# Nanobody mutants against a bacterial nucleotidyltransferase domain-containing protein

The starting design was a 116-residue nanobody (VHH) modelled on a bacterial nucleotidyltransferase domain-containing protein. All structures and binding effects here are computed estimates that only experiments could confirm. Residues are numbered sequentially along each chain, not by an antibody convention.

Target: MAEKRTSIKKIAQTYVAALKKSHIHVLKAYLFGSYAQHRFSENSDIDIAIVSNDFSGNRFSDRRLIVPLRRSIDKRIDPLPYRPEDFNESDPLVSAILKTGIQIDQ

Starting design: EVKLVESGGGLVQPGGSLRLSCAASGSIGPINLMGWYRQTPGKQRDLVADILSTGITFYGDSVKGRFTISRDNTKNTVYLQMNSLKPEDTAVYYCYGVKKGSGEYWGQGTQVTVSS

Predicted starting complex, target first:
Amino acid sequence: MAEKRTSIKKIAQTYVAALKKSHIHVLKAYLFGSYAQHRFSENSDIDIAIVSNDFSGNRFSDRRLIVPLRRSIDKRIDPLPYRPEDFNESDPLVSAILKTGIQIDQ
Amino acid sequence: EVKLVESGGGLVQPGGSLRLSCAASGSIGPINLMGWYRQTPGKQRDLVADILSTGITFYGDSVKGRFTISRDNTKNTVYLQMNSLKPEDTAVYYCYGVKKGSGEYWGQGTQVTVSS
């Protein structure tokens, strides 16, 4: 059963709210990947870029701070943490996120 | 500098219980994530359980229902109550912590042995 983009955007908004309740200061958040590009299936990850000064820049430890929060929301959520200085167009993935991603309102 | 110190390991019979403790020192405020990994010789460290300072928990599949993680934020201390222990739970248990902005910290480990 295919899921509507509006429902996925709401799930992402709920996840960002949970991050804030867990004291992560979210500067920017973007939905990206297959759901942002209308190329998703029921098994697709919900890819969310999260920009915050609260991340150290170590991908392993940064993900441990935020991945557990998806459990009460939607297990398909795949968060990608960024420090602000790393979220720039010199990174090809960030460039793609800025080009085709959907910014999540805060 | 943040330091993590484990205690409570030891030898126990199958079906028994142990309670591990890990205290963090050198941090202003609570460590954001605290938890436990375990390692048997020749294998990678596996996540056992962790808990955010907000109380949200995660458990590895092999321990869910048998182990309970908890924490005391005022003491910066995490606890692992291990019930219904099996020989397969034999490992070195490492305390693990993440402080936002600073990164990760590891304890030196405590041996848990489940044997007749």

The nanobody lay across a helical stretch of the target. Binder L52 and I56 in CDR2, with V98 in CDR3, covered target S61, L65 and L69. Target R64 rested against binder L33 and formed a salt bridge with binder D50, while binder Y37 and Y96 met target F60. At the edges, binder T54 leaned on target S22, and the backbone of binder T57 hydrogen-bonded to target R71. Binder K100 and G101 reached the target loops bearing H23 and D54. This design was the first running best.

## 1. Mutant Y96Q

For Y96Q, the model expected binding to fall. Binder Y96, at the base of CDR3, had rested against target F60, and the mutant could not be placed reliably on the target. Glutamine cannot reproduce a contact between aromatic rings, which may have mattered in this arrangement of the interface.

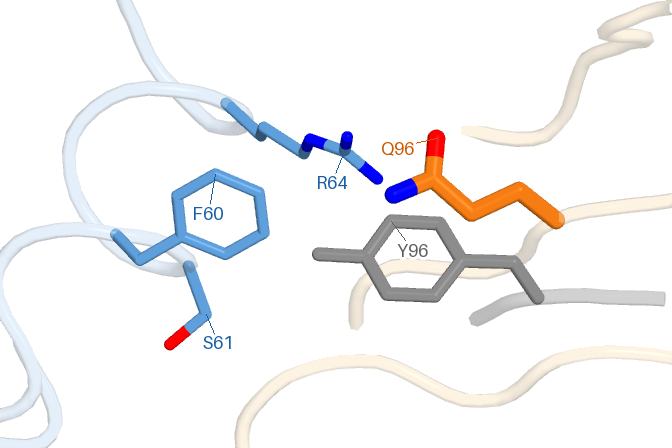
Y96Q beside target F60, S61 and R64, with the old side chain gray, the new one orange and target residues blue. Throughout, dashed lines are the polar contacts of just the one model drawn; the text counts only contacts that most of the models share.

## 2. Mutant G103T

Status of G103T: predicted affinity greatly diminished versus the running best. Binder G103 in CDR3 had only grazed target S56 and S61, yet the mutant had no well-defined binding mode. Glycine permits backbone angles that threonine resists, so the loop may have needed its flexibility or small size.

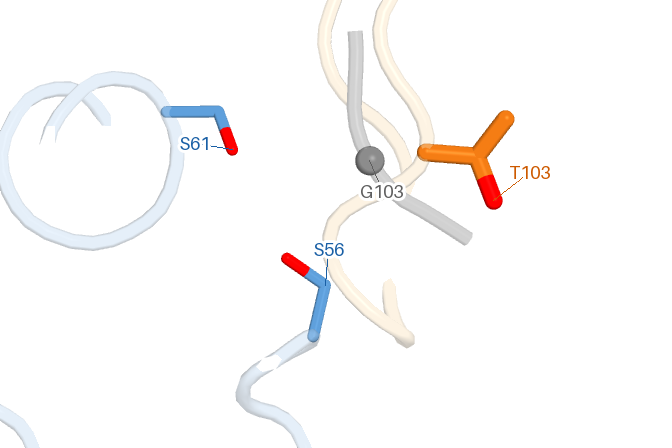
G103T near target S56 and S61, overlaid on the earlier design's pose.

## 3. Mutant F58W

Carrying F58W, the binder formed a weaker predicted interaction than the running best. Binder F58 in CDR2 had made only slight contact with target R64 and R71, and with tryptophan the placement became uncertain. Such sparse contacts did not explain the loss.

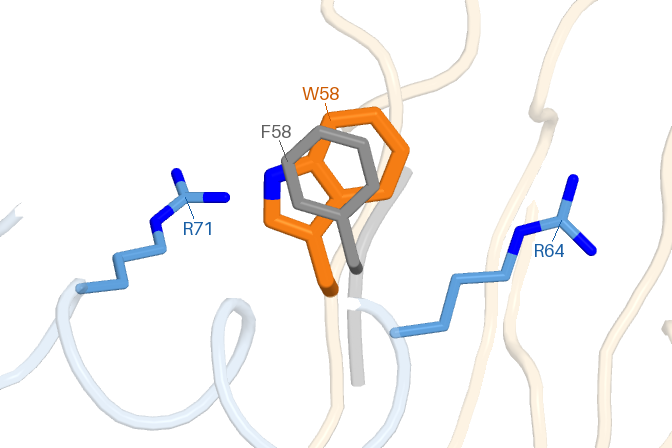
F58W with target R64 and R71.

## 4. Mutant V98L

For V98L, binding was expected to fall. Binder V98 in CDR3 had nestled against S61 and L65 of the target helix, whereas the mutant found no dependable fit. Leucine is also hydrophobic but reaches farther, suggesting that the site selected for shape as well as nonpolar character.

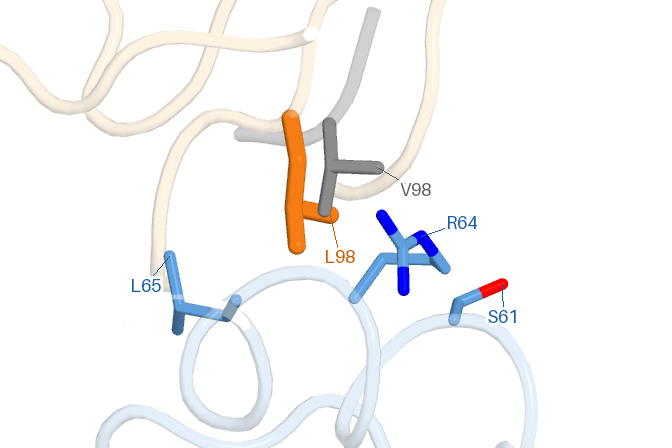
V98L with target S61, R64 and L65.

## 5. Mutant K100I

Status of K100I: computed affinity diminished versus the running best. Binder K100 in CDR3 had hydrogen-bonded to the backbone of target H23 and lain along target D54, forming a salt bridge with it. Isoleucine can supply neither polar interaction, which probably explains why the model could not settle on a complex.

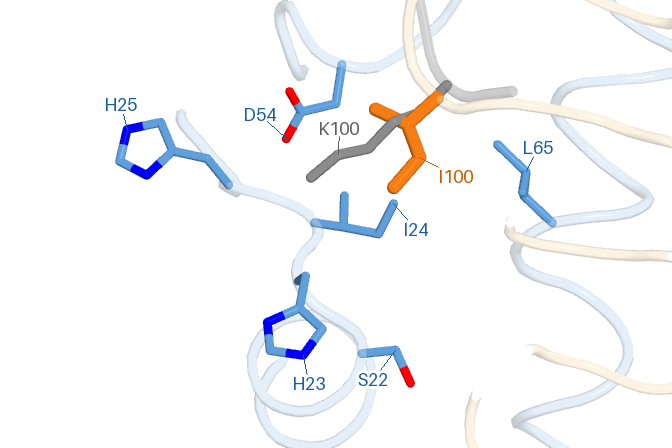
K100I among target S22, H23, I24, H25, D54 and L65.

## 6. Mutant I56N/V98L/E104L

Carrying I56N/V98L/E104L, the binder was predicted to interact far more weakly than the running best. Its position on the target was unresolved. Binder I56 had covered target L69, binder V98 had met target S61 and L65, and binder E104 had skirted target N58, F60 and S61. V98L had been unfavorable alone, and a polar asparagine beside target L69 or the loss of the glutamate's charge may have added to the cost.

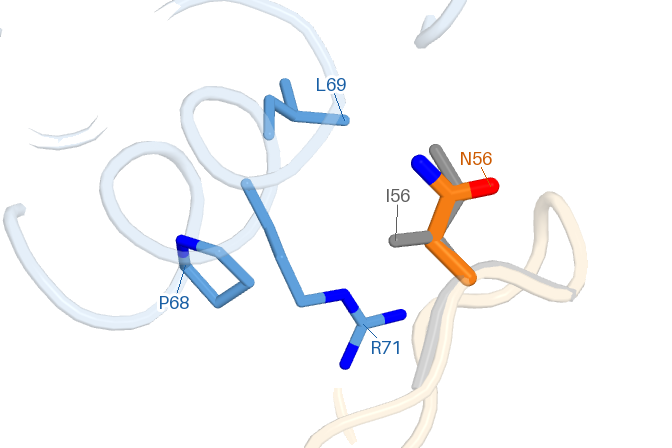
I56N near target P68, L69 and R71, overlaid on the earlier design's pose.

## 7. Mutant G101W

For G101W, the model expected binding to fall sharply. Binder G101 in CDR3 had shared a backbone-to-backbone hydrogen bond with target D54, and no trustworthy arrangement emerged with tryptophan. A broad, rigid, largely nonpolar ring may have been a poor match for this polar target loop.

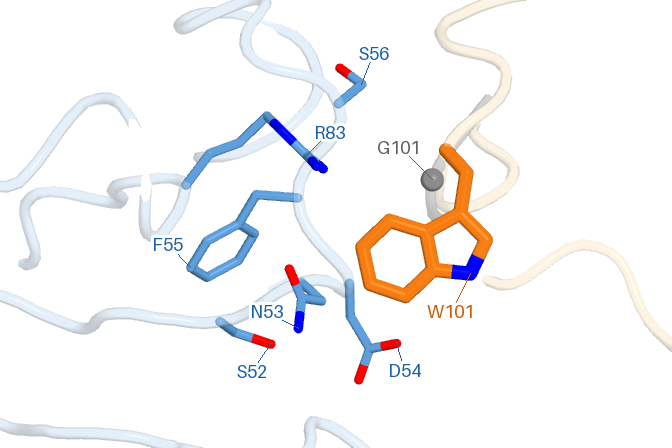
G101W near target S52, N53, D54, F55, S56 and R83, overlaid on the earlier design's pose.

## 8. Mutant L52Y/V98E/K100L

Status of L52Y/V98E/K100L: predicted affinity greatly diminished versus the running best. The model could not position the mutant with confidence. Binder L52 and V98 had both touched target L65, and binder K100 had bridged target H23 and D54. Putting a charge beside a leucine and removing the lysine's salt bridge were plausible costs, but the changes were not separated.

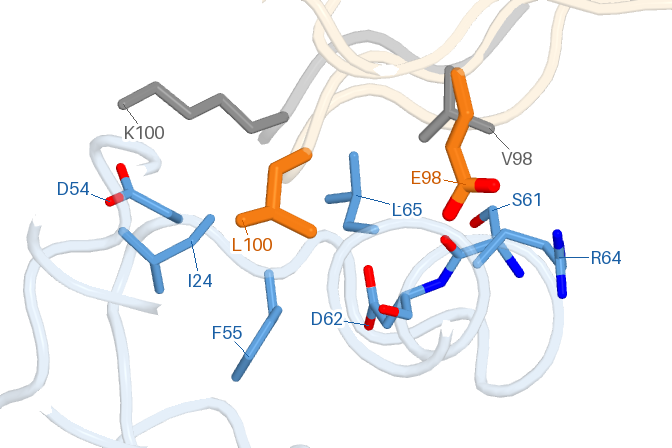
K100L and V98E near target I24, D54, F55, S61, D62, R64 and L65, overlaid on the earlier design's pose.

## 9. Mutant G101R

Carrying G101R, the binder formed a stronger predicted interaction than the running best. Binder R101 kept the backbone hydrogen bond to target D54, lay against that residue and added a salt bridge to it. It also hydrogen-bonded to the backbone of target N53. Set beside the tryptophan result, this suggested that the loop accepted a large side chain if it was flexible and positively charged. G101R was carried forward.

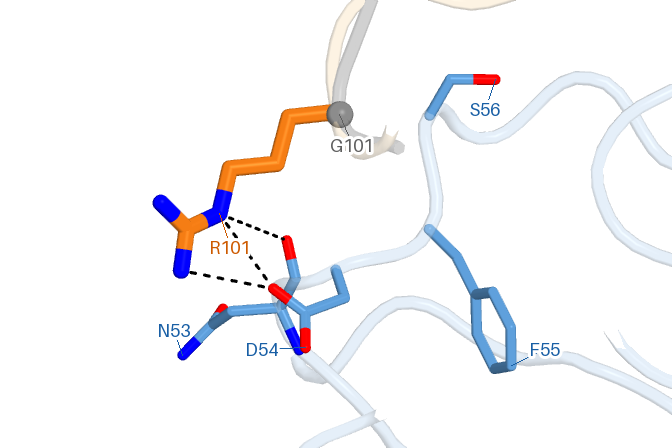
G101R with target N53, D54, F55 and S56.

## 10. Mutant L52Y

For L52Y, binding was expected to rise. Leucine at this CDR2 position had touched target L69 in the running best. Tyrosine covered both target P68 and L69 and hydrogen-bonded to the backbone of target L65, so its ring and hydroxyl both appeared useful.

The surrounding interface also shifted. Binder Y37 left target F60 to hydrogen-bond with target R64, which gained contact with binder V98 but lost binder L33 and the salt bridge to binder D50. Binder E104 settled against target S61. L52Y joined G101R in the running best.

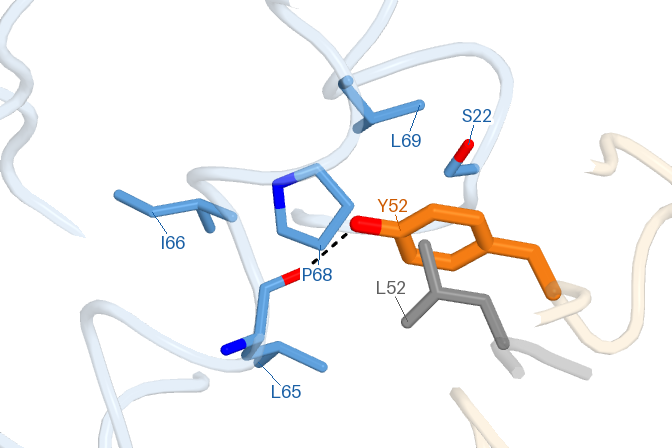
L52Y with target S22, L65, I66, P68 and L69.

## 11. Mutant T54A

Status of T54A: modelled affinity diminished versus the running best. Binder T54 in CDR2 had fitted against target S22 and H23, whereas alanine only brushed target K21 and S22. The shorter side chain probably left this edge underfilled, despite a new contact between binder N32 and target L65.

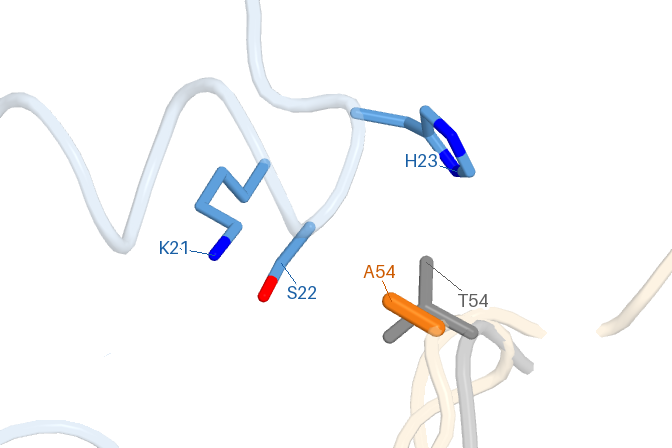
T54A with target K21, S22 and H23.

## 12. Mutant L33Y/T54N/V98I

Carrying L33Y/T54N/V98I, the binder was predicted to interact far more weakly than the running best. In CDR1, binder Y33 pressed on target P68, where leucine had lightly touched target R64, L65 and P68. Binder N54 traded threonine's close fit against target S22 and H23 for a hydrogen bond to S22, and binder I98 kept valine's contacts with target R64 and L65. Binder Y37 lost its hydrogen bond to target R64. Added bulk may have disturbed the fit, but these contacts did not fully account for so large a drop or single out one change.

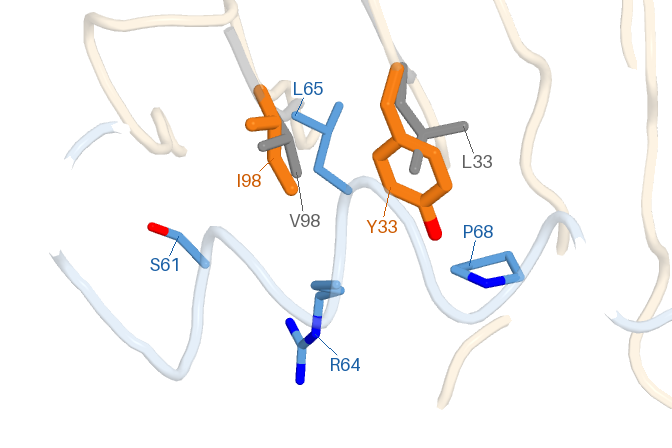
V98I and L33Y with target S61, R64, L65 and P68.

## 13. Mutant E104Q

For E104Q, the model expected binding to fall. In the running best, binder E104 in CDR3 sat against target S61 and formed a salt bridge with target R64. Glutamine kept the serine contact but offered the arginine only a neutral hydrogen bond. Negative charge near this basic helix thus seemed useful, and a new hydrogen bond from the backbone of binder Y59 to target R71 did not compensate.

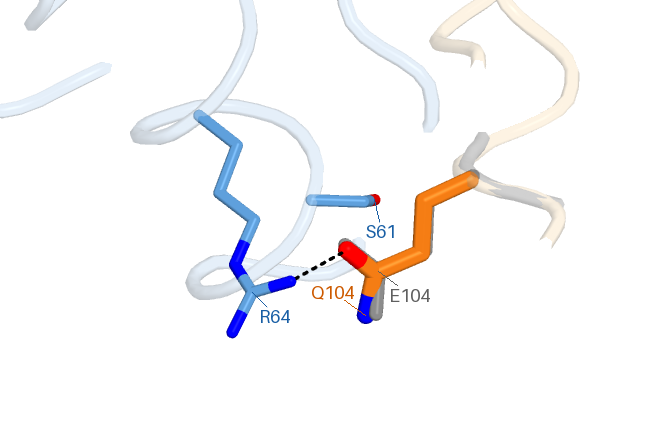
E104Q with target S61 and R64.

## 14. Mutant Y96Q

Status of Y96Q: predicted affinity roughly retained from the running best. Binder Y96 now leaned on target R64, and glutamine barely reached it. That arginine regained its salt bridge with binder D50 while losing the one with binder E104 and its contact with binder V98. These shifts may have balanced, making a change that had hurt the starting design neutral here. It was not adopted at this step.

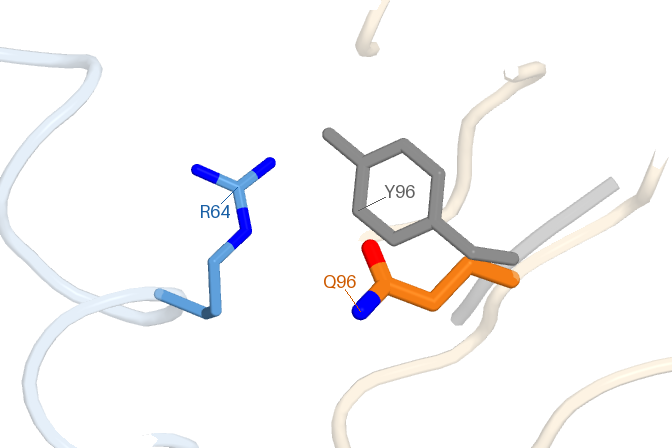
Y96Q with target R64.

## 15. Mutant F58W/Y96Q/E104D

Carrying F58W/Y96Q/E104D, the binder formed a stronger predicted interaction than the running best. Binder W58 lay against target R71, where phenylalanine had met both P68 and R71. Binder Q96 replaced tyrosine's surface contact with target R64 by a hydrogen bond. Binder D104 kept the negative charge and the contact with target S61, but not the salt bridge to R64.

Binder L33 and L47 also closed on target R64, and binder N32 on target L65. The gain may have come from this fuller enclosure of the arginine, though no single change could be credited. All three were carried forward.

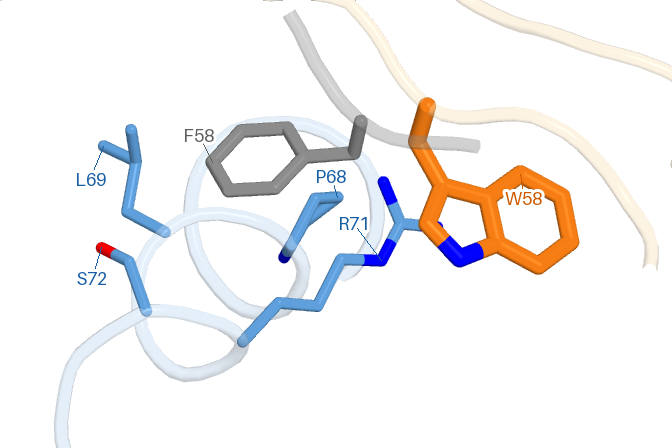
F58W with target P68, L69, R71 and S72.

## 16. Mutant G103S

For G103S, binding was expected to fall. Glycine had grazed target S56 and S61, and serine grazed only S61. Binder D104 gained backbone and side-chain hydrogen bonds to target S61, so the contacts did not explain the decline. Together with G103T, the result suggested that CDR3 favored glycine here for conformational reasons.

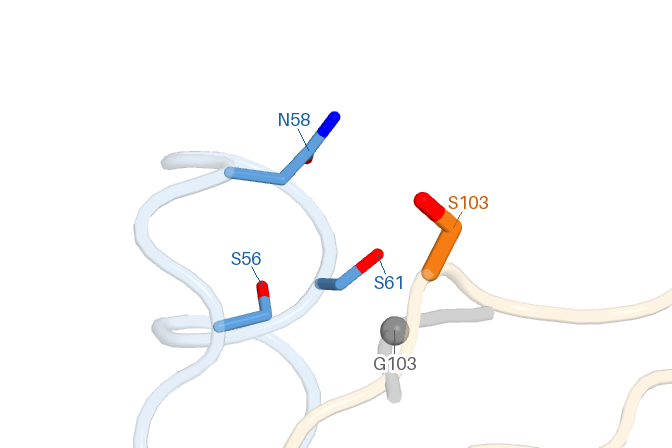
G103S with target S56, N58 and S61.

## 17. Mutant S53D/T57N/S102I

Status of S53D/T57N/S102I: computed affinity improved over the running best. In CDR2, binder S53 had lacked a persistent partner, whereas aspartate hydrogen-bonded to target H23. Binder position 57 made no lasting contact before or after, and binder position 102 in CDR3 still only skimmed target S56. Binder Q96 also came to rest more closely against target R64. The bond to the histidine was a plausible source of the gain, but S53D was not tested alone. All three changes entered the running best.

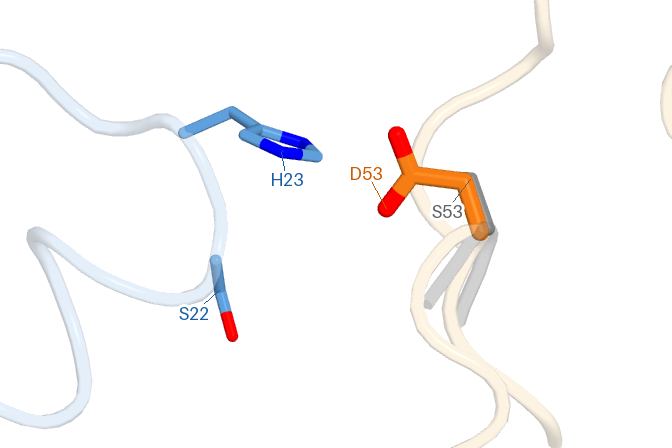
S53D with target S22 and H23.

## 18. Mutant Y52D

Carrying Y52D, the binder was predicted to interact far more weakly than the running best. Aspartate hydrogen-bonded to target S22 but gave up tyrosine's coverage of target P68 and L69 and its bond to the backbone of target L65. Binder N32 lost target L65, binder D53 lost its bond to target H23, and binder Q96 loosened from target R64. New contacts of binder V98 with target S61 and binder W106 with target F60 did not make up the difference. A short, charged side chain probably could not hold CDR2 on this nonpolar patch.

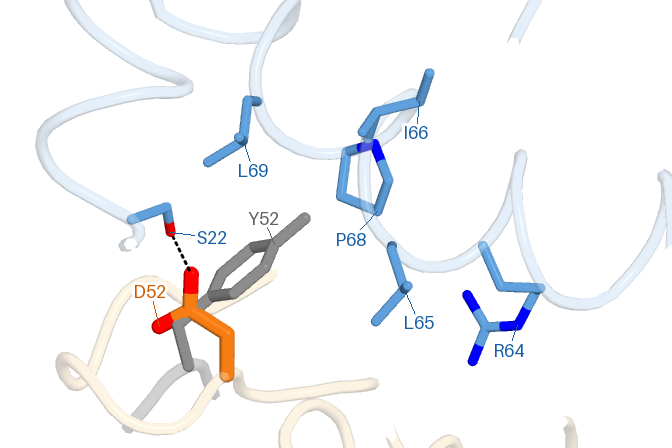
Y52D with target S22, R64, L65, I66, P68 and L69.

## 19. Mutant I102S

For I102S, the model expected binding to hold about steady. Either side chain at this binder position only skimmed target S56. The reversion implied that the gain in mutant 17 came from S53D, T57N or both. The running best kept its isoleucine.

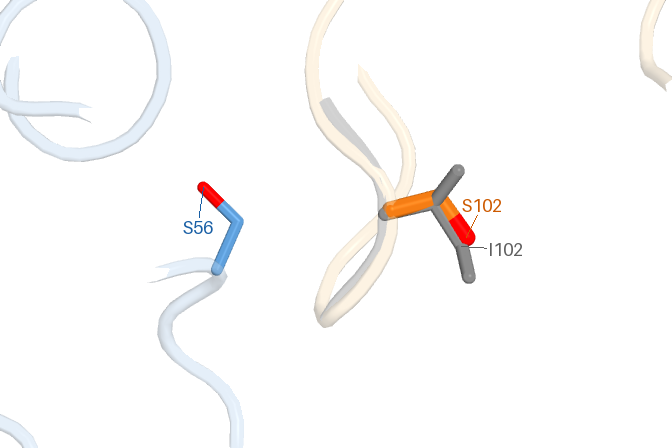
I102S with target S56.

## The final design and the target's preferences

The best design overall was mutant 17, carrying L52Y/S53D/T57N/F58W/Y96Q/G101R/S102I/E104D. Its interface was modelled with confidence, and its predicted binding was far better than that of the starting design.

Final design: EVKLVESGGGLVQPGGSLRLSCAASGSIGPINLMGWYRQTPGKQRDLVADIYDTGINWYGDSVKGRFTISRDNTKNTVYLQMNSLKPEDTAVYYCQGVKKRIGDYWGQGTQVTVSS

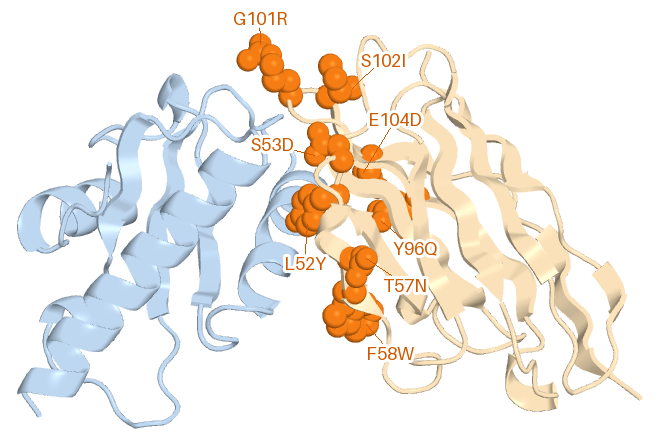
The whole final complex, with the target pale blue, the binder pale orange and side chains that differ from the start shown as orange spheres.

The predictions favored a binder that covered the target's nonpolar L65, P68 and L69 and complemented the arginines beside them. Binder position 52 did best with tyrosine, which supplied both a ring and a backbone-directed hydrogen bond, and position 98 with compact valine. Target R64 was enclosed by binder L33, L47 and V98 and hydrogen-bonded by binder Y37 and Q96. Binder D50 formed salt bridges with target R64 and R71, and binder W58 lay along R71. Q96 and W58 appeared in an improved design only together with D104, so their value probably depended on context.

At the target loops around H23 and D54, the predictions favored long, basic side chains at binder positions 100 and 101. In the final model, K100 supplied the salt bridge to target D54, while R101 bonded to the backbone of target N53 and D54, although it lay near the like charge of target R83. Aspartate at binder position 53 offered a partner for target H23. Threonine was preferred at binder position 54, glycine at 103 and an acidic residue at 104, while 102 accepted serine or isoleucine.

The choices to avoid, according to the predictions, were aspartate at binder position 52, alanine at 54, a longer side chain at 98, a hydrophobic residue at 100, tryptophan at 101, serine or threonine at 103, and loss of the negative charge at 104.